# Tuning a minibinder against ferrous iron transport protein A

The target was bacterial ferrous iron transport protein A, or possibly one domain of it: MPLTFLPPGMEGCVKKITGKDSVRCLLESLGFVAGGKVRMISSSGDNVILGIRGSRIAISRRLADRIHI

The starting design was a 93-residue minibinder: SSSEYYVIKLKRPGGKELDVDSVLDFVEPGKPVLVVSVEEDENGEERINRALVIREKVESVEEARRRAEERLSKFGVKLSEDVEVRIEKVRVN

Predicted structure:
């Protein structure tokens, strides 16, 4: 399912990233790789705030929809 | 008391400036947040926009820039000639 369906406070594991190679490579370099864990911090605005590798990264909702868990 | 944040925005020519207001509440001292978005241009090409939100006190804009560059390198972000870097000071009561 798209990462955007993960409720705040919940954790998921990345299965895949869809879309063009340049955006996919960017997301992978940030830690969004298959088997990687991601925590939903907030999804209420234009940005989705995620916890990954002990850091917080905010991505647009459009980008978050490309990450499947 | 008041808190001061430095927002470092990376903007390519013709790119949209990021609104990071919704992120500010989630930035911990010493732990910057990288903000990444994508938009499509008129040709359907995806364009990536980035900003870095840092919650810390610095004595000068020059110090803020140096610290921001150090932290951006941790995310694999290199500053290039055609990317505009803006440093904005945000005060929160």
């Amino acid at each position: 399912m798209p990462l955007t369906f993960l409720p705040p406070g919940m954790e998921g594991c990345v299965k895949k990233i869809t879309g063009k190679d340049s955006v996919r490579c960017l997301l992978e370099s940030l830690g969004f790789v298959a088997g990687g864990k991601v925590r939903m911090i907030s999804s209420s605005g234009d940005n989705v705030i995620l916890g990954i590798r002990g850091s917080r990264i905010a991505i647009s909702r459009r980008l978050a929809d490309r990450i499947h868990i | 008391s008041s808190s001061e944040y430095y927002v470092i925005k990376l903007k390519r020519p013709g790119g949209k400036e990021l609104d990071v207001d919704s992120v500010l509440d989630f930035v911990e001292p010493g732990k910057p947040v990288l903000v990444v978005s994508v938009e499509e241009d008129e040709n359907g090409e995806e364009r990536i926009n980035r900003a870095l939100v840092i919650r810390e006190k610095v004595e000068s804009v020059e110090e803020a820039r140096r610290r921001a560059e150090e932290r951006l390198s941790k995310f694999g972000v290199k500053l290039s000639e055609d990317v505009e870097v803006r440093i904005e000071k945000v005060r929160v009561n």

The site combined strands and helices. Binder strand 2 paired with the target's backbone at Ala58 and Ser60. To one side, a binder loop covered target Ile41, Ser42, Asn47 and Ile49. To the other, target helices presented nonpolar Val23, Leu26, Leu30 and Leu63, bordered by positively charged Arg62 and Arg66.

All structures, and the effect of every mutation, were computed rather than measured. Each mutant was made from the best design so far, the incumbent, and ranked against it.

## 1. p.Val23Tyr

The p.Val23Tyr mutant ranked far lower than the starting design. Binder Val23, in a loop, had rested against target Asn47 and Ala58. Tyrosine kept both contacts and hydrogen-bonded to Asn47, but binder Phe26 lost target Ile41 and binder Val33 lost target Ile57. The bulky ring may have unsettled neighbouring packing.

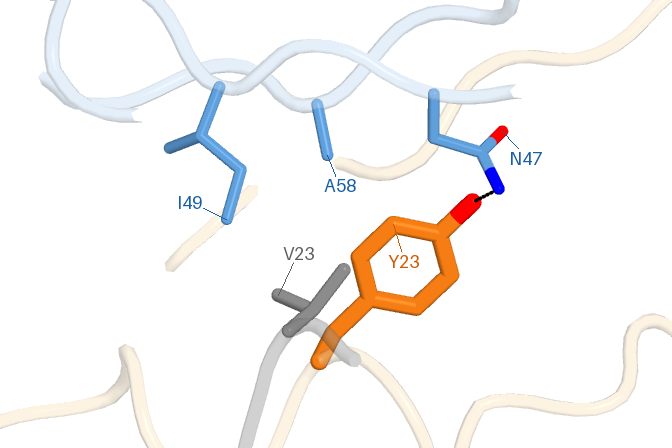
The p.Val23Tyr site, with the old side chain gray, the new one orange, and target Asn47, Ile49 and Ala58 blue. Dashes in these pictures mark polar contacts in a single prediction; the text counts only contacts that most of the models share.

## 2. p.Val23Gln

With p.Val23Gln, the design also ranked far lower. Glutamine retained target Asn47 and Ala58 and reached Ile49 as well. Both replacements were larger and more polar than valine, suggesting that this spot suited a compact, nonpolar side chain.

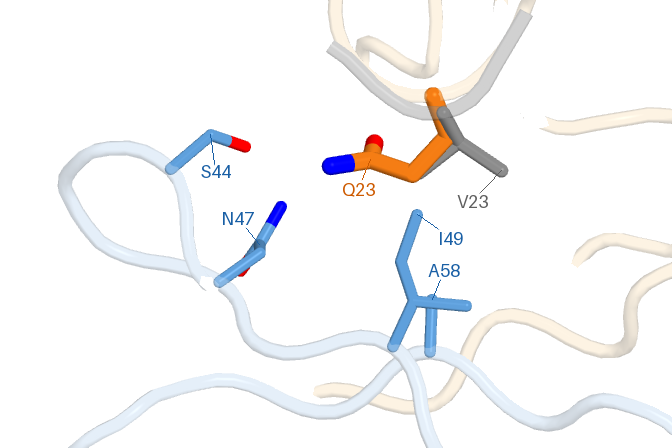
Binder p.Val23Gln beside target Ser44, Asn47, Ile49 and Ala58.

## 3. p.Val38Ile

The p.Val38Ile mutant ranked about level with the incumbent and was not kept. On binder strand 2, valine had touched target Arg62 and Leu63, and isoleucine added the target's Val23. The extra carbon seemed to fit without offering any advantage.

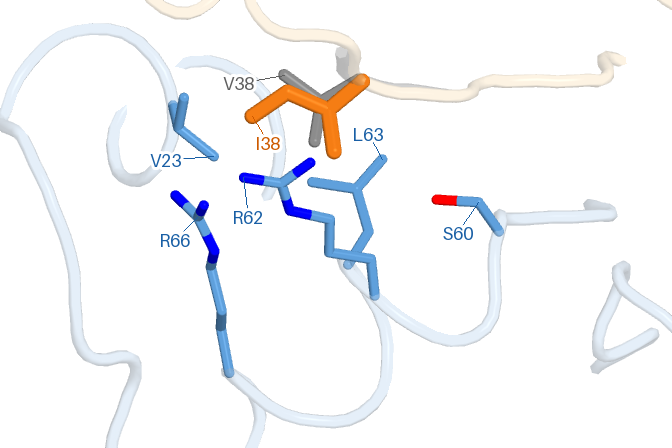
Binder p.Val38Ile among target Val23, Ser60, Arg62, Leu63 and Arg66.

## 4. p.Glu40Gln

Introducing p.Glu40Gln left the ranking essentially unchanged, so the incumbent stayed. Glu40, on binder strand 2, had formed a salt bridge with target Arg62, which neutral glutamine only grazed. Binder Val23 also lost target Ala58. The charge pair apparently contributed little, as is common when water competes for both partners.

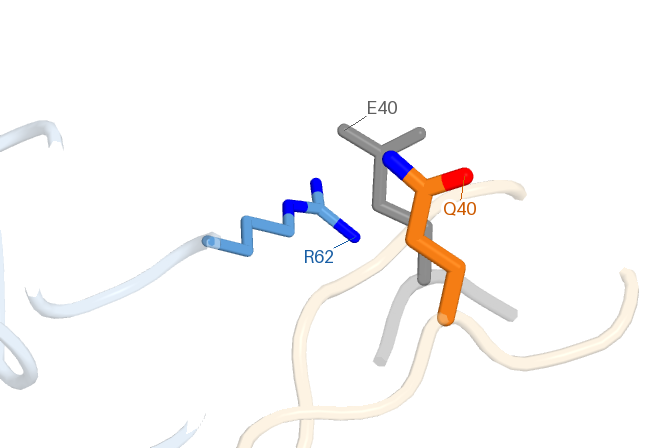
Binder p.Glu40Gln with target Arg62.

## 5. p.Phe26Ile

The p.Phe26Ile mutation ranked lower. In the binder loop, phenylalanine had covered target Ile41, Ser42 and Ile49 while its backbone hydrogen-bonded to Arg56. Isoleucine kept only Ile49, and binder Lys31 came near the similarly charged target Arg56. A smaller, branched side chain probably could not span the surface that the flat ring had covered.

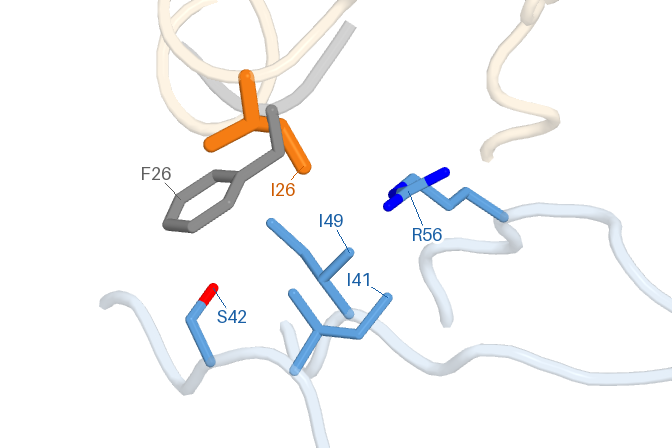
Binder p.Phe26Ile facing target Ile41, Ser42, Ile49 and Arg56.

## 6. p.Glu46Phe

The mutant carrying p.Glu46Phe ranked far lower. From binder strand 3, glutamate had contacted target Lys20 and Val23 and formed a salt bridge with Arg66. The mutant could not be placed reliably on the target, so its contacts were uncertain. Removing an acid from these basic surroundings was a plausible cause.

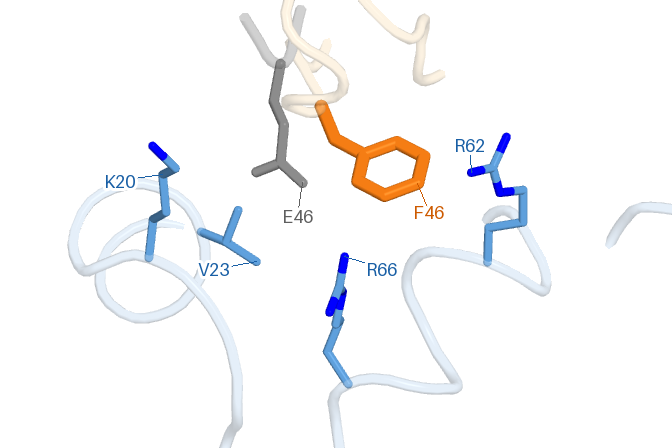
Binder p.Glu46Phe with target Lys20, Val23, Arg62 and Arg66.

## 7. p.Glu39Arg

Reversing a charge with p.Glu39Arg sent the design far lower in rank. Glu39, on binder strand 2, had only brushed target Arg62. Arginine instead hydrogen-bonded to target Ser55, the binder shifted, and its Glu46 lost target Lys20. The new bond presumably belonged to a less favorable overall arrangement.

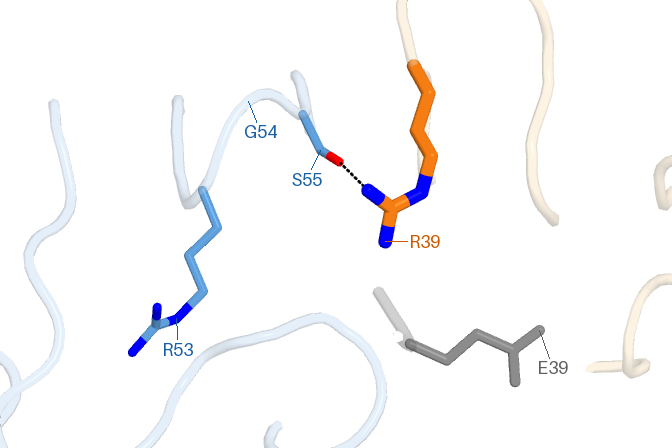
Binder p.Glu39Arg near target Arg53, Gly54 and Ser55, with the old binder overlaid on the new pose.

## 8. p.Val77Leu

The p.Val77Leu mutant ranked higher and became the incumbent. Valine, in a binder loop, had made no persistent contact with the target. Leucine reached Leu26 and Ser29 on a target helix, and binder Arg71 gained a hydrogen bond to target Ser55. The longer side chain probably closed a gap, extending the nonpolar interface.

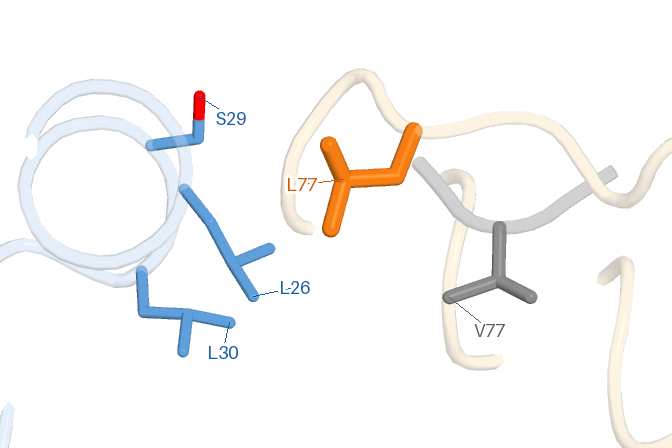
Binder p.Val77Leu beside target Leu26, Ser29 and Leu30.

## 9. p.Val33Leu

Against the new incumbent, p.Val33Leu ranked lower. On binder strand 2, valine had touched target Arg56, and leucine added Ile57 and Ala58. Other contacts appeared too, but binder Arg71 lost its bond to target Ser55, and binder Phe75 left target Leu30. Extra bulk here may have disturbed the seating of binder helix 1.

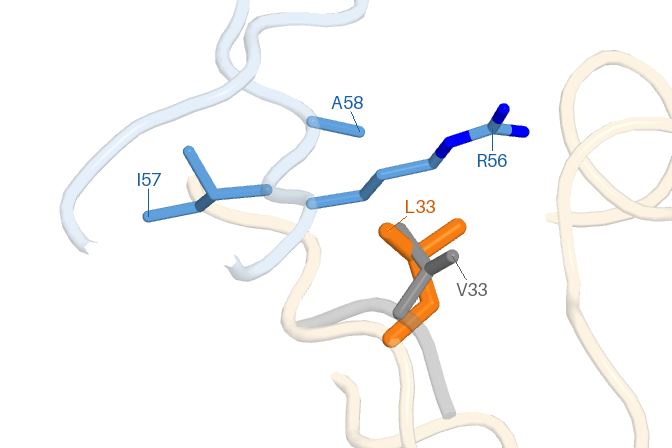
Binder p.Val33Leu along target Arg56, Ile57 and Ala58.

## 10. p.Val38Met

The p.Val38Met mutation lowered the ranking. Valine had contacted target Leu63 in this incumbent, and methionine also reached Arg62 and Arg66. However, binder Val23, Glu46 and Arg71 lost contacts with target Asn47, Val23 and Ser55, respectively. Since isoleucine had been tolerated, this strand position seemed to prefer a compact, beta-branched residue to a long, flexible one.

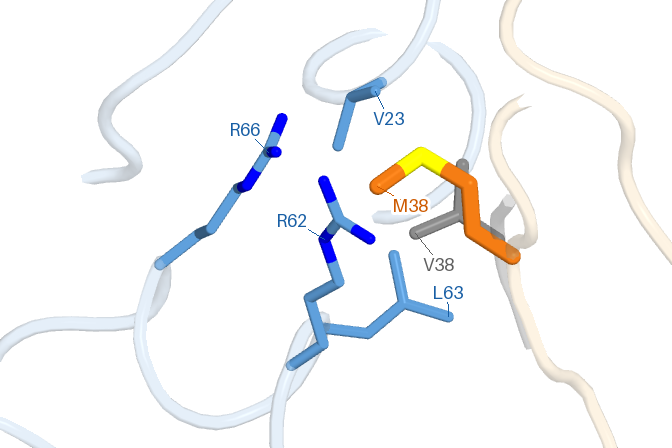
Binder p.Val38Met among target Val23, Arg62, Leu63 and Arg66.

## 11. p.Val36Pro

With p.Val36Pro, the design ranked far lower. Binder Val36 had made backbone hydrogen bonds with target Ala58 and Ser60 and leaned on Leu63. Proline kept Ser60 and Leu63 and touched Ile59, but the bond to Ala58 vanished, as did the one from binder Leu34. Proline has no backbone amide hydrogen to donate, so broken strand pairing was the likely cause.

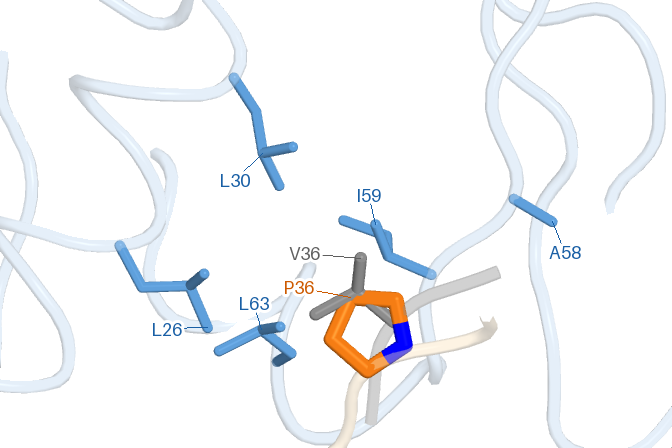
Binder p.Val36Pro with target Leu26, Leu30, Ala58, Ile59 and Leu63.

## 12. p.Ser37Asp

The p.Ser37Asp mutant ranked lower than the incumbent. Serine, on binder strand 2, had scarcely met target Ser60 and Leu63, whereas aspartate hydrogen-bonded to Ser60. Meanwhile binder Leu77 lost target Leu26 and Ser29, and binder Arg71 lost target Ser55. These losses may have outweighed the local gain.

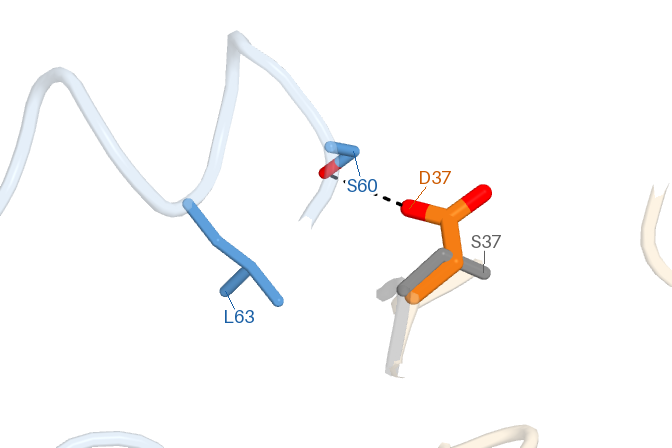
Binder p.Ser37Asp next to target Ser60 and Leu63.

## 13. p.Glu40Gly

Removing a side chain through p.Glu40Gly gave a far lower ranking. The salt bridge to target Arg62 disappeared, and binder Leu77 lost target Ser29. Glutamine had earlier given up that bridge without penalty, so charge alone was an unlikely explanation. More plausibly, flexible glycine destabilized binder strand 2.

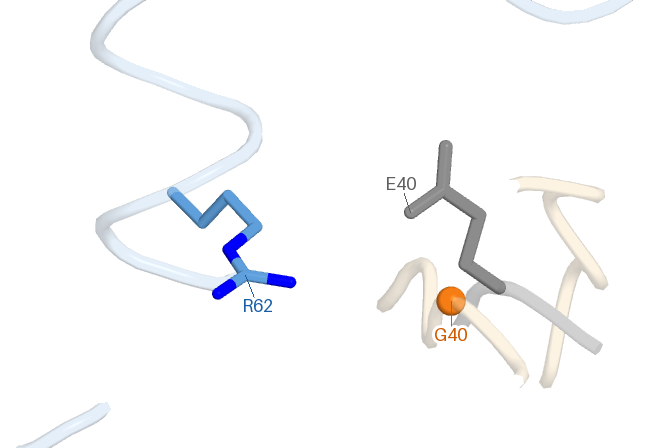
Binder p.Glu40Gly opposite target Arg62.

## 14. p.Glu28Leu

The p.Glu28Leu mutant ranked far lower. Glutamate, in a binder loop, had lightly touched target Arg56, while leucine found no lasting partner. Binder Arg71, Phe75 and Leu77 lost contacts with target Ser55, Leu30 and Leu26, respectively. An acid near Arg56 may have helped position the binder, since charges attract even without close packing.

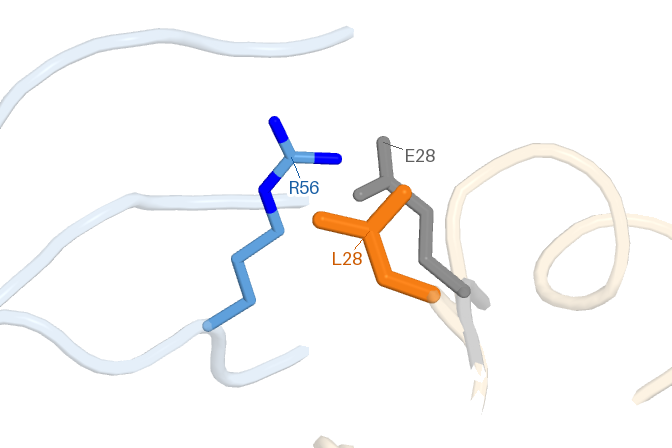
Binder p.Glu28Leu near target Arg56.

## 15. p.Phe75Leu

After p.Phe75Leu, the design ranked lower. From binder helix 1, phenylalanine had lain against target Leu30 and Ile57. Leucine held neither, and binder Leu77 lost target Ser29. The ring's reach was probably needed to bridge the target's helix and strand.

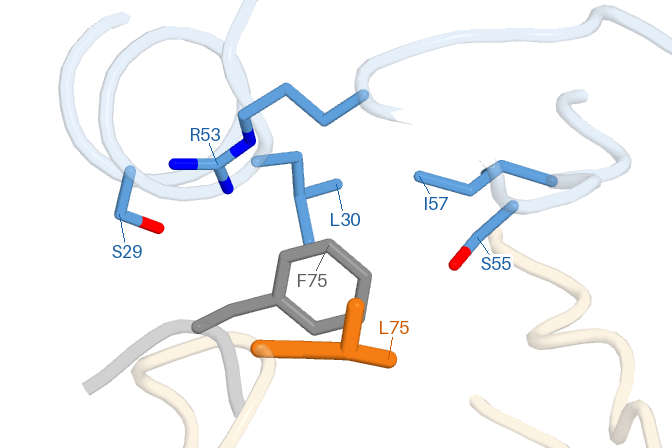
Binder p.Phe75Leu with target Ser29, Leu30, Arg53, Ser55 and Ile57.

## 16. p.Phe26Leu

The p.Phe26Leu mutation ranked lower. Like isoleucine at this binder position, leucine retained target Ile49 but lost Ile41, Ser42 and the backbone hydrogen bond to Arg56. The matching results suggested that the ring's size and shape mattered beyond its hydrophobicity.

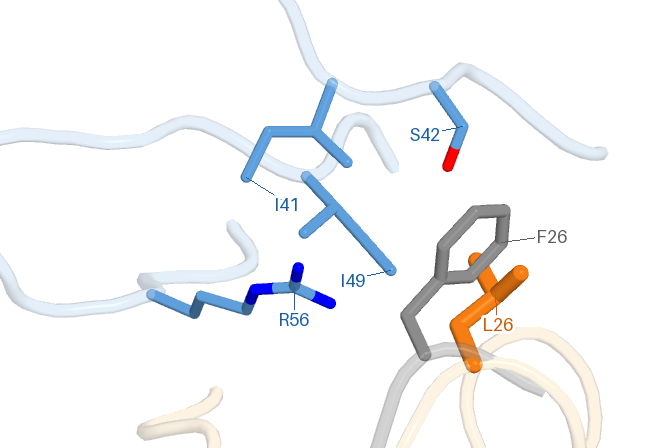
Binder p.Phe26Leu facing target Ile41, Ser42, Ile49 and Arg56.

## 17. p.Ser80Pro

Adding p.Ser80Pro ranked the design higher, and it joined p.Val77Leu in the incumbent. Neither serine nor proline at this binder loop position consistently touched the target, so contacts did not explain the gain. Proline restricts backbone motion and might have steadied the loop carrying Leu77.

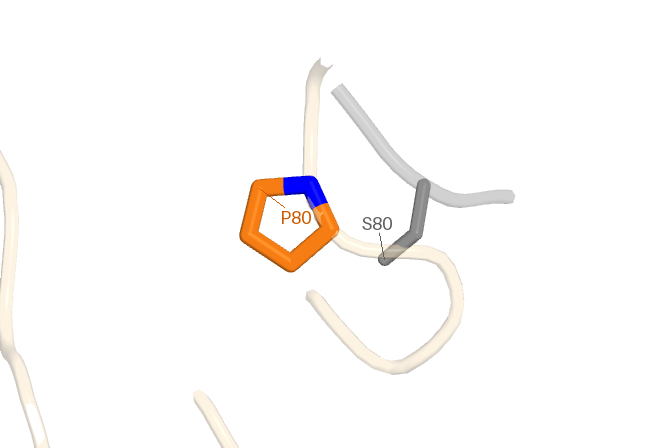
Binder p.Ser80Pro, with no target residue near enough to draw.

## 18. p.Val33Ala

The p.Val33Ala mutant ranked far lower than the updated incumbent. Valine had nestled against target Arg56 and Ile57, but alanine only skimmed Arg56, and binder Val23 lost target Asn47. Together with the leucine result, this suggested a narrow size preference, perhaps reinforced by valine's tendency to favor strands.

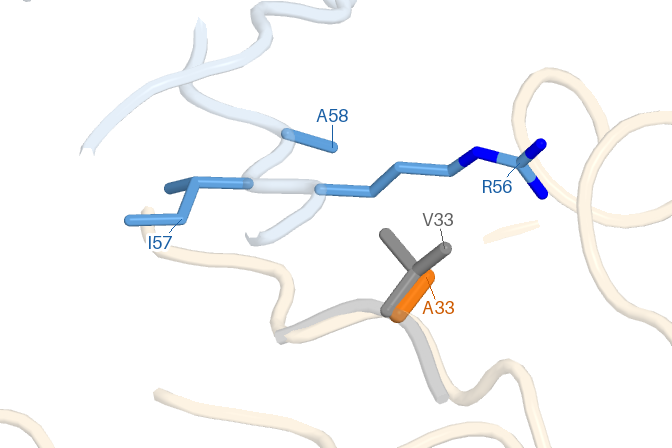
Binder p.Val33Ala along target Arg56, Ile57 and Ala58.

## 19. p.Glu46Arg

With p.Glu46Arg, the ranking fell far lower. Glutamate had touched target Val23 and paired with Arg66, whereas arginine formed a salt bridge with target Asp21. Binder Val36 lost its backbone bond to target Ser60, and binder Leu77 lost target Leu26. As with phenylalanine, the acid facing Arg66 was gone, and a different salt bridge apparently could not compensate.

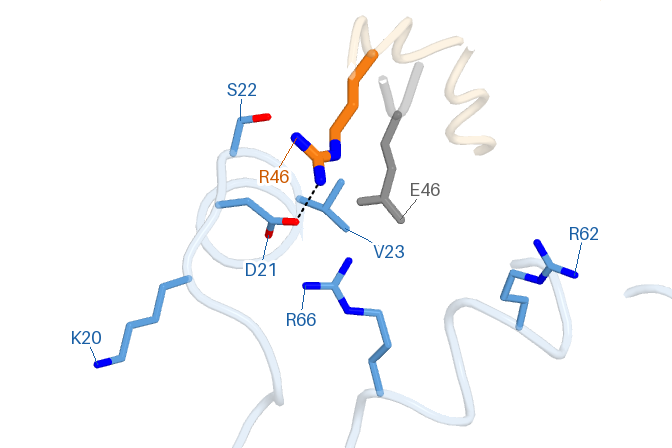
Binder p.Glu46Arg among target Lys20, Asp21, Ser22, Val23, Arg62 and Arg66.

## The final design and what this target wants

The best design carried p.Val77Leu and p.Ser80Pro: SSSEYYVIKLKRPGGKELDVDSVLDFVEPGKPVLVVSVEEDENGEERINRALVIREKVESVEEARRRAEERLSKFGLKLPEDVEVRIEKVRVN

It ranked far higher than the start, and its interface was predicted with confidence.

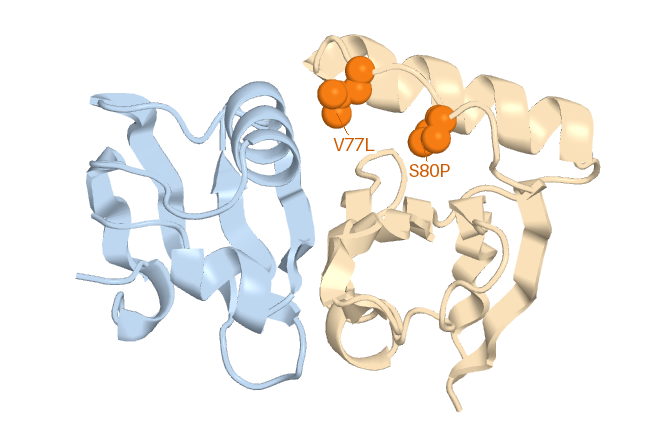
The final complex, with the target pale blue, the binder pale orange, and the changed side chains, Leu77 and Pro80, as orange spheres.

The predictions favored an intact strand pairing, with the backbones of binder Leu34 and Val36 bonded to target Ala58, and Val36 also to Ser60. Around it, they favored compact nonpolar side chains: valine at binder positions 23 and 33, and valine or isoleucine at 38. Broader patches suited phenylalanine, with binder Phe26 over target Ile41, Ser42 and Ile49, and binder Phe75 against target Leu30 and Ile57. Leucine at binder position 77 supplied the reach to target Leu26 and Ser29, while proline at 80 helped without a steady contact.

Acids were favored at binder position 46, facing target Arg66, and at 28, which formed a salt bridge with target Arg56 in the final design. Binder position 40 tolerated glutamine but not glycine.

The predictions argued against proline at binder position 36, aspartate at 37, charge reversal at 39 or 46, shrinking either phenylalanine or Val33, and long side chains at 23, 33 or 38. Several mutants gained a local contact yet ranked lower, so a new contact was best judged alongside what the rest of the interface lost.